# Reading an antibody interface, substitution by substitution

We begin with an antibody Fv modelled against a mostly helical surface of a putative transcription regulator from *Bifidobacterium subtile*.

The target: MHAARMSVRHGEYCPLDCTLGILSGKWKSIIVCRLMHEPLHFGEIHRSIPSCPKRTLAMQLAELEEDGIVARQVEHEGAVIRTRHSLTESGASLATIVRQMDEWGMEYLSRLSTLPDKTVQAA

The starting Fv: VH: EVQLVESGGGLVQPGGSLRLSCEASEISLRFYDLNWVRQAPGKGLEWVSIISIDGDIYYADSVKGRFTISRDNSKNTMYLQMNSLRAEDTAVYYCARSYPPSSRLFWGQGTLVTVSS VL: QSVLTQPPSVSAAPGQKVTISCSGSSSDVNILVLSWYQQLPGTAPKLLIYDAIFRPSGIPDRFSGSKSGTSATLGITGLQTGDEADYYCGTWDDSLKAFVFGGGTKLTVL

Predicted starting complex, target first:
Amino acid sequence: MHAARMSVRHGEYCPLDCTLGILSGKWKSIIVCRLMHEPLHFGEIHRSIPSCPKRTLAMQLAELEEDGIVARQVEHEGAVIRTRHSLTESGASLATIVRQMDEWGMEYLSRLSTLPDKTVQAA
Amino acid sequence: EVQLVESGGGLVQPGGSLRLSCEASEISLRFYDLNWVRQAPGKGLEWVSIISIDGDIYYADSVKGRFTISRDNSKNTMYLQMNSLRAEDTAVYYCARSYPPSSRLFWGQGTLVTVSS
Amino acid sequence: QSVLTQPPSVSAAPGQKVTISCSGSSSDVNILVLSWYQQLPGTAPKLLIYDAIFRPSGIPDRFSGSKSGTSATLGITGLQTGDEADYYCGTWDDSLKAFVFGGGTKLTVL
């Protein structure tokens, strides 16, 4: 179920709330960005987000899989079992939006210290 | 225009000490990881130290025990205290801000430190 | 030895394309967060590409980044004389708890 965790308001439909719900969690937007280039094994993703605890990473990957954003494949390399994660078609389109949100955030942070101060220049 | 401005460089004798500052304009440093990176004359870039937004601190092996990074968010300034300076510490020192958990660095203009007798 | 290896120099004529490689020493080197920096003569480095493939605002699209395996590549098309610079790759190495740079590549436009 691709939208299993959507918040649906009684009597209203809000596609934006669906999108925000899919990206809920501290690490989901970052995980989506890491998968934009190619499919990755769990260890590769974790190495790229070292501050994310492994249990949290596994949980958020599972939620992204449940929402249809990430696909998971189990691979056997001899005696070793590894999981490979990739963006679905829906996941790839969402990743483009997330990258634009990252760019917006960088611009916002570059201006944040100047927003409250209206007492700028004495000549 | 956002600027990172390093200061405090100069000539110092081996074994001496120097304190570098990096002051930001038009941004607040409290939102960034902060780095020092140095470049010896005619050489490549060498990372020196980071202080993260959460206060975690790491150093290059070449400077551990001699250099101390710190930040004062109320003054919008990062510092590098350099003790027991050696000739091989001679370099232009850059401050750079980055976004956790990314390694994308945005650089200041640098300040020259010369360690010579 | 070096965590990131770059060729010491590359050259090409104006208008042509050049690529600069950055090779990680092992599969443990995190190429996914690798960034490219341009250092024009006498200036501070400037971010060109981040997370291997993304261009920050203000960087022309003739600069591009890619990765394959343990290597990253910077591509520059429509080469201009103003592109003569040193180019560095860099990434955070979590096992070393250190940021590491490649040795740099001098680009000459002939």

Numbering runs sequentially along each chain. Antibody residues carry VH or VL, and unprefixed residues belong to the target.

The heavy chain lies along one helical stretch. VH I27, VH S28, VH F31 and VH Y99 cover it from M106 to S113, while VH R104 forms a salt bridge with D102. The light chain joins in through VL Y50 and VL F54, then extends across H37, L40 and S48, making salt bridges to E38 and R47.

Every structure here is computed, and every change in binding is a prediction rather than a measurement. Each round starts from the best design so far, which we call the parent.

## Round 1: VL L32V/R55K

The first pair, VL L32V/R55K, leaves the calculation indifferent. In CDR-L1, valine keeps the leucine's packing on L40 and S48 and adds R34. In CDR-L2, VL R55 only grazed the target, so the lysine gives up little. A hydrogen bond from VL Y50 to D102 also disappears, with no net penalty. We keep the parent.

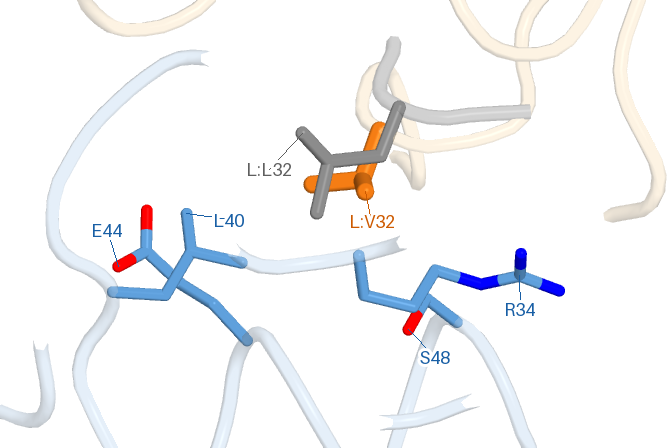
VL L32V beside target R34, L40, E44 and S48, with the old side chain gray, the new one orange and target residues blue. Here and below, any dashes link polar atoms that lie close in one sampled model; only those that persist from model to model count as bonds in the text.

## Round 2: VH R104P with VL F54V

VH R104P with VL F54V is strongly disfavored by the calculation. In the parent, the CDR-H3 arginine pairs with D102 and rests on M106, while the CDR-L2 phenylalanine lies against M36 and R99. The variant cannot be placed reliably on the target. Losing both a charge and a broad aromatic surface is a plausible cause, but we cannot divide the blame.

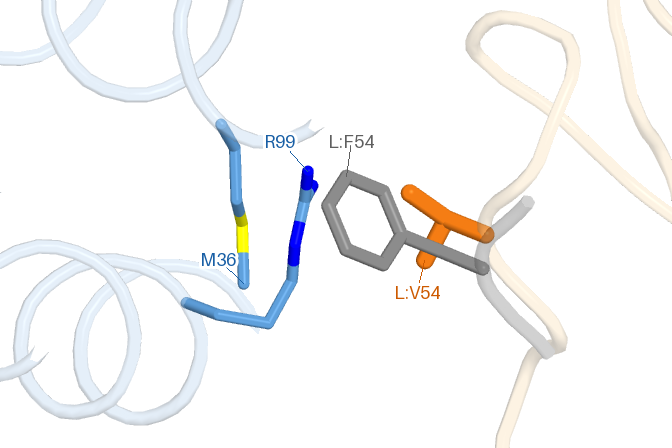
VL F54V with target M36 and R99.

## Round 3: VH F106I

The calculation disfavors VH F106I, at the end of CDR-H3. Neither side chain makes lasting contact with the target. Elsewhere, VL D51 gains a backbone hydrogen bond to H37, and VL Y50 loses its bond to D102. That same loss was tolerated in round 1, so the contacts do not explain this result. Perhaps the ring supports the loop from within.

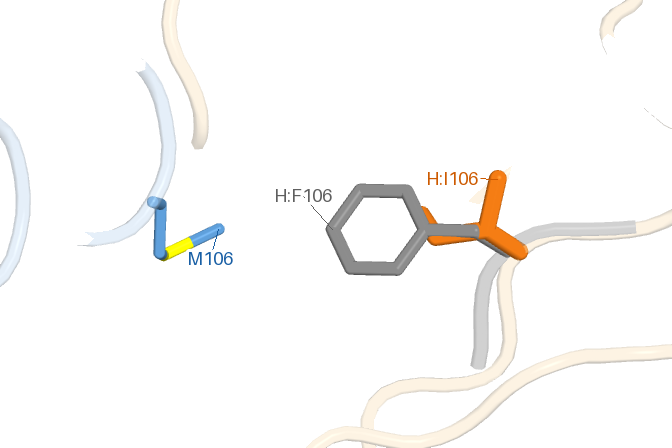
VH F106I with target M106.

## Round 4: VH Y32L/Y99I

Next comes VH Y32L/Y99I, which is disfavored. VH Y32, in CDR-H1, merely brushes L109 and S110, whereas VH Y99, in CDR-H3, packs against M106 and L109. Flat rings may cover this hydrophobic patch better than branched chains do. With two substitutions and no dependable model of the new complex, that remains an inference.

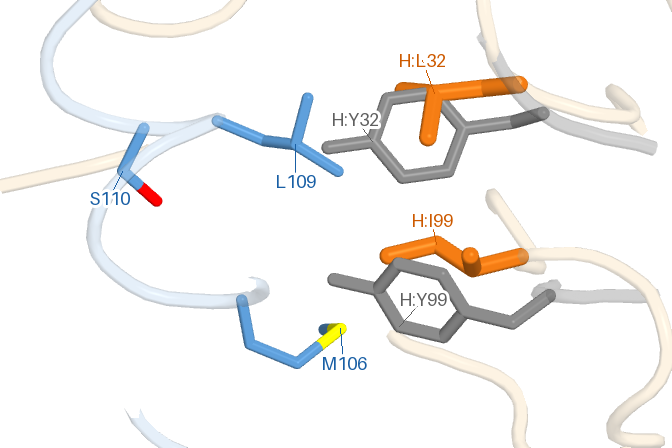
VH Y32L/Y99I with target M106, L109 and S110.

## Round 5: VL N30E

With VL N30E, predicted binding is essentially unchanged. The CDR-L1 asparagine sat against S48; the glutamate instead lies along R47 and forms a salt bridge with it. Meanwhile VL D28 loses its own bridge to R47. We seem to have traded one acidic partner for another, and added light-chain contacts with H37 do not tip the balance.

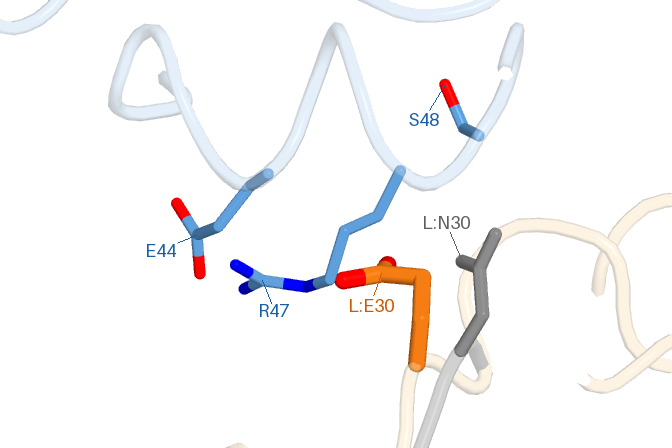
VL N30E with target E44, R47 and S48.

## Round 6: VH S28H with VL Y50K

Combining VH S28H with VL Y50K is heavily disfavored. The CDR-H1 serine touched S113, and the framework tyrosine hydrogen-bonded to D102 while packing on M106. Lysine might look like a natural partner for aspartate, yet no trustworthy binding arrangement emerges. The missing ring, the bulkier histidine or both could be responsible.

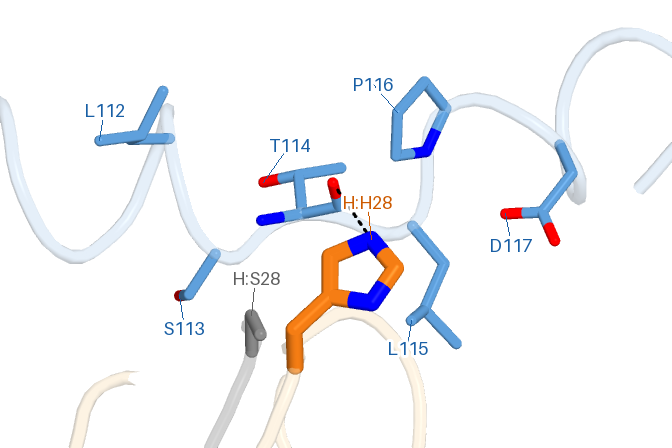
VH S28H with the target stretch from L112 to D117.

## Round 7: VH Y99L/R104H

VH Y99L/R104H changes two CDR-H3 residues, and the calculation strongly disfavors it. Together the original side chains engaged D102, M106 and L109; where their replacements sit is uncertain. Histidine is shorter than arginine and mostly uncharged at neutral pH, so it probably serves D102 poorly. The leucine may carry a cost of its own.

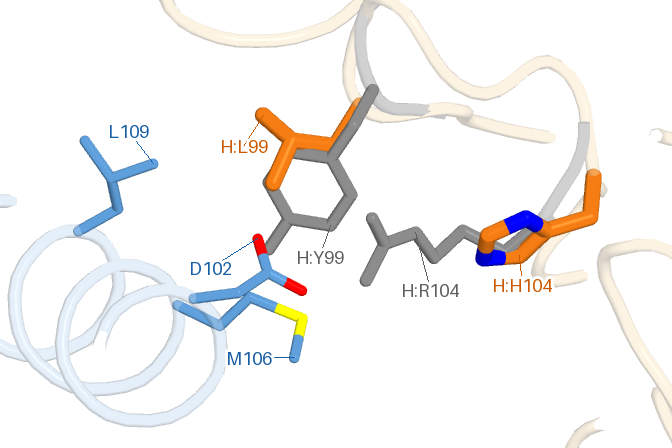
VH Y99L/R104H with target D102, M106 and L109.

## Round 8: VH P101L with VL Y50P

The pairing of VH P101L with VL Y50P comes out disfavored. In CDR-H3, proline scarcely reached R34, whereas leucine packs on W27 and makes a backbone hydrogen bond to R34. On the light chain, the new proline gives up the tyrosine's contacts with D102 and M106.

Other light-chain packing grows around R34 and H37, but VH R104 leaves M106 and the VL D28 salt bridge breaks. One substitution could be masking the other here.

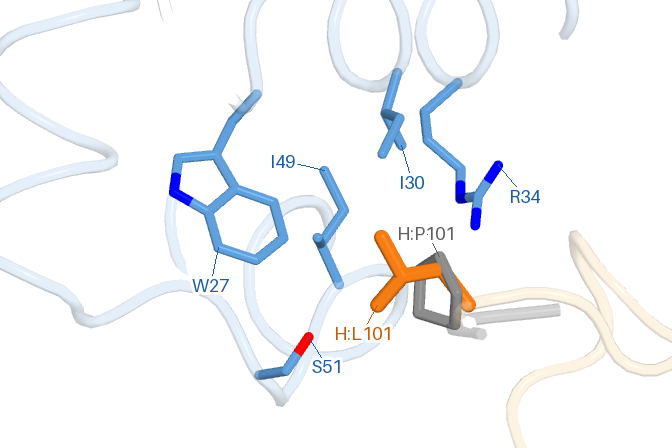
VH P101L with target W27, I30, R34, I49 and S51.

## Round 9: VH E26G

VH E26G is neither favored nor disfavored. This CDR-H1 glutamate only skimmed S110, S113 and T114, and glycine makes a backbone hydrogen bond to S113. The acidic side chain appears dispensable at this edge. Our parent is still the starting design.

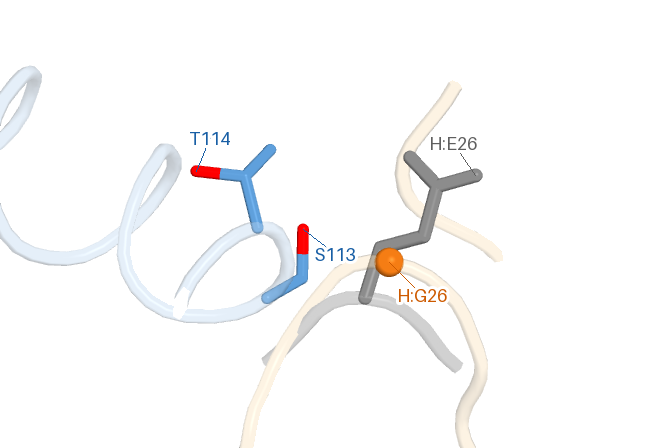
VH E26G with target S113 and T114.

## Round 10: VH I53T/P101Y

VH I53T/P101Y is favored by the calculation. VH position 53, in CDR-H2, has no persistent target contact before or after. At VH position 101, tyrosine replaces a glancing touch on R34 with packing on W27 and I30, a hydrogen bond to K26 and a backbone hydrogen bond to R34. Elsewhere, VL L32 and VL D51 engage H37, and VL Y50 adds a hydrogen bond to R99.

A large ring with a polar tip suits a hydrophobic patch bordered by charge, and leucine also reached W27 in round 8. Tyrosine is therefore the likelier contributor, although no variant isolates it. Both substitutions pass into the new parent.

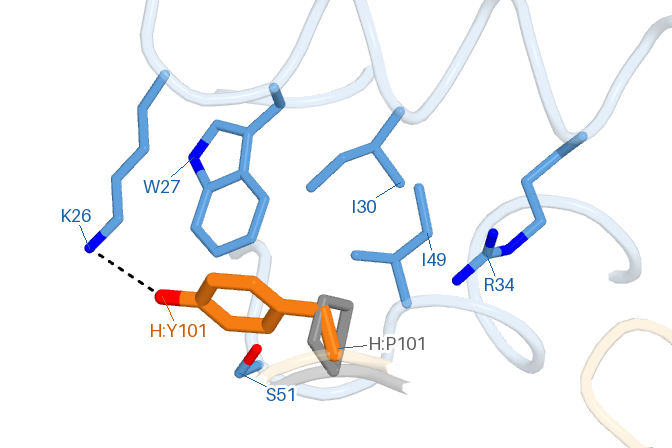
VH P101Y with target K26, W27, I30, R34, I49 and S51.

## Round 11: VL A52S

VL A52S makes no appreciable difference to the calculation. The CDR-L2 alanine lightly touched H37, and serine finds no stable partner. VL Y50 loses its hydrogen bond to R99, suggesting that this bond matters little. The parent stays.

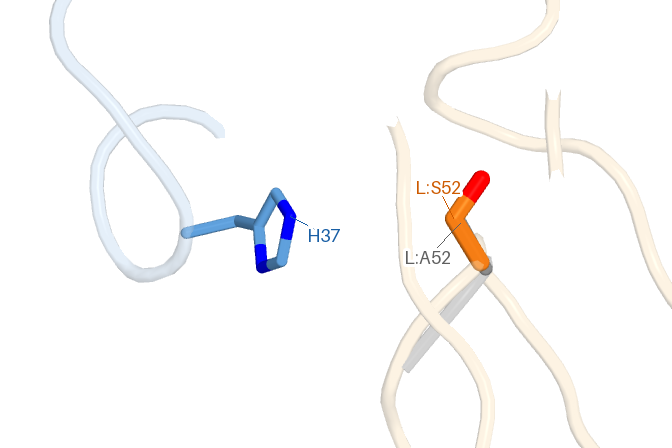
VL A52S with target H37.

## Round 12: VH S98G

The calculation favors VH S98G, near the start of CDR-H3. Neither residue has a sustained contact with the target, so the interface offers no direct explanation. Glycine permits backbone angles that serine resists, which might help the loop settle its neighboring tyrosines. We carry it forward alongside VH I53T/P101Y.

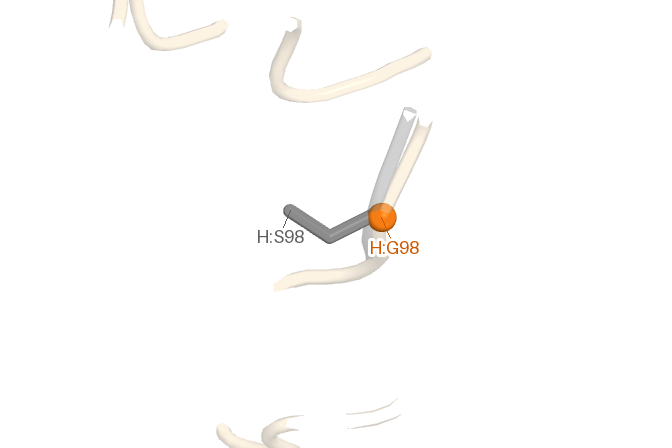
VH S98G, with no target residue close enough to be drawn.

## Round 13: VH R104N

On its own, VH R104N is strongly disfavored. Arginine bridged to D102 and packed on M106, despite lying near the like charge of R99. The short, neutral asparagine hardly reaches M106 and forms no bridge. VL L32 and VL D51 also let go of H37, and a hydrogen bond from VH Y101 to K26 does not compensate.

This round isolates the position altered in rounds 2 and 7. All three results fit a need for arginine's reach and positive charge.

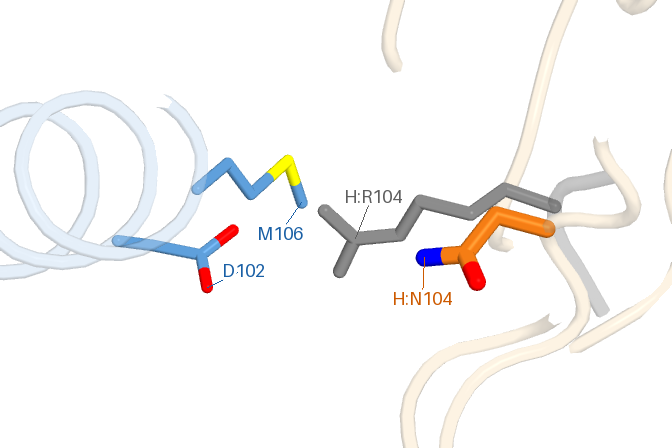
VH R104N with target D102 and M106.

## Round 14: VL D51Y/A52Q

In CDR-L2, VL D51Y/A52Q is disfavored by a wide margin. The aspartate's backbone hydrogen bond to H37 is gone, tyrosine only grazes R34, and glutamine loses the alanine's faint touch on H37. Although VL V33 gains packing on R34, VL L32 leaves H37 and VH R104 leaves M106. The two larger side chains may fit poorly here, shifting contacts across both chains.

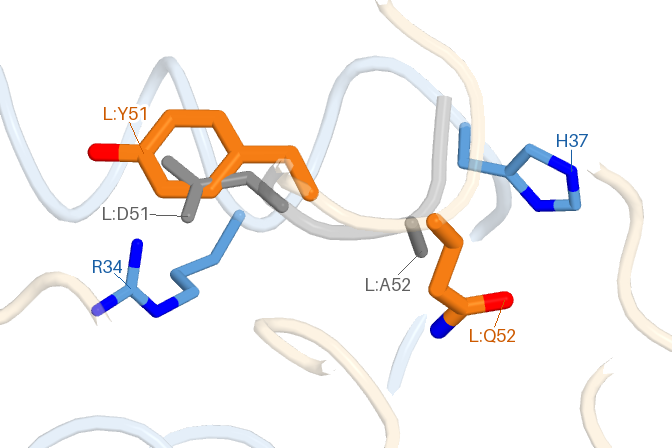
VL D51Y/A52Q with target R34 and H37.

## Round 15: VL Y50R

VL Y50R is disfavored by the calculation. In this parent, tyrosine hydrogen-bonds to both R99 and D102 and packs against R99. Arginine replaces all of that with a salt bridge to D102, and VH R104 is no longer close to R99. That sounds attractive electrostatically, but a neutral ring with a hydroxyl can serve acidic and basic neighbors alike, which may be worth more.

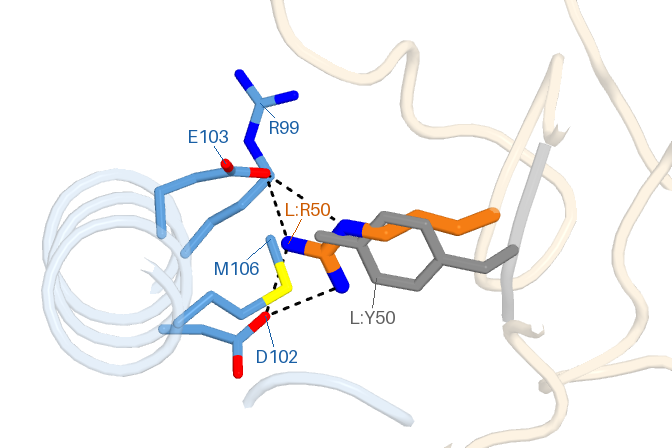
VL Y50R with target R99, D102, E103 and M106.

## The resulting design and its lessons

The best design overall is VH I53T/S98G/P101Y, with the light chain unchanged. The calculation strongly favors it over the start, with moderate confidence in the modelled interface.

Its sequence: VH: EVQLVESGGGLVQPGGSLRLSCEASEISLRFYDLNWVRQAPGKGLEWVSIISTDGDIYYADSVKGRFTISRDNSKNTMYLQMNSLRAEDTAVYYCARGYPYSSRLFWGQGTLVTVSS VL: QSVLTQPPSVSAAPGQKVTISCSGSSSDVNILVLSWYQQLPGTAPKLLIYDAIFRPSGIPDRFSGSKSGTSATLGITGLQTGDEADYYCGTWDDSLKAFVFGGGTKLTVL

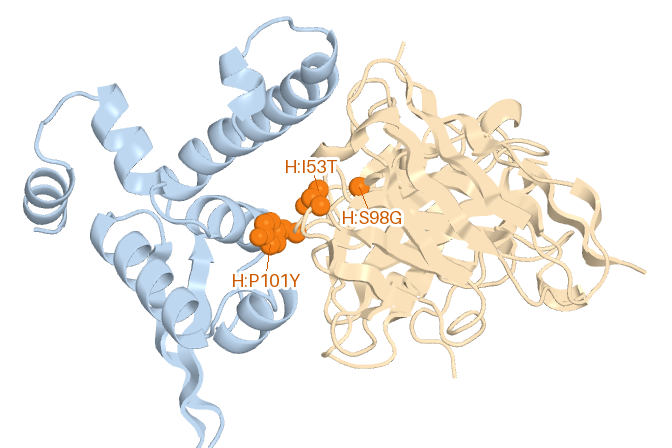
The final complex, with the target pale blue, the binder pale orange and side chains that differ from the start as orange spheres.

So what does this target want? Most clearly, the predictions favor a long, positive side chain at VH position 104, where arginine reaches D102 and lies on M106. Nearby they prefer tyrosine at VL position 50, spanning R99 and D102. They also favor glycine at VH position 98, perhaps for the loop's shape.

Other preferences rest on paired substitutions and are less certain. They point to aromatic residues: VH Y101 against W27 and I30, VH Y99 against M106 and L109, and VL F54 against M36 and R99. Near H37, they point to compact side chains at VL positions 51 and 52. There is more latitude at VH position 26 and VL positions 30 and 32.

The predictions argue against replacing VH R104, adding bulk beside H37, or trading VH F106 for isoleucine even though it makes no lasting target contact. They also argue against giving up VL Y50 simply to offer D102 another positive charge.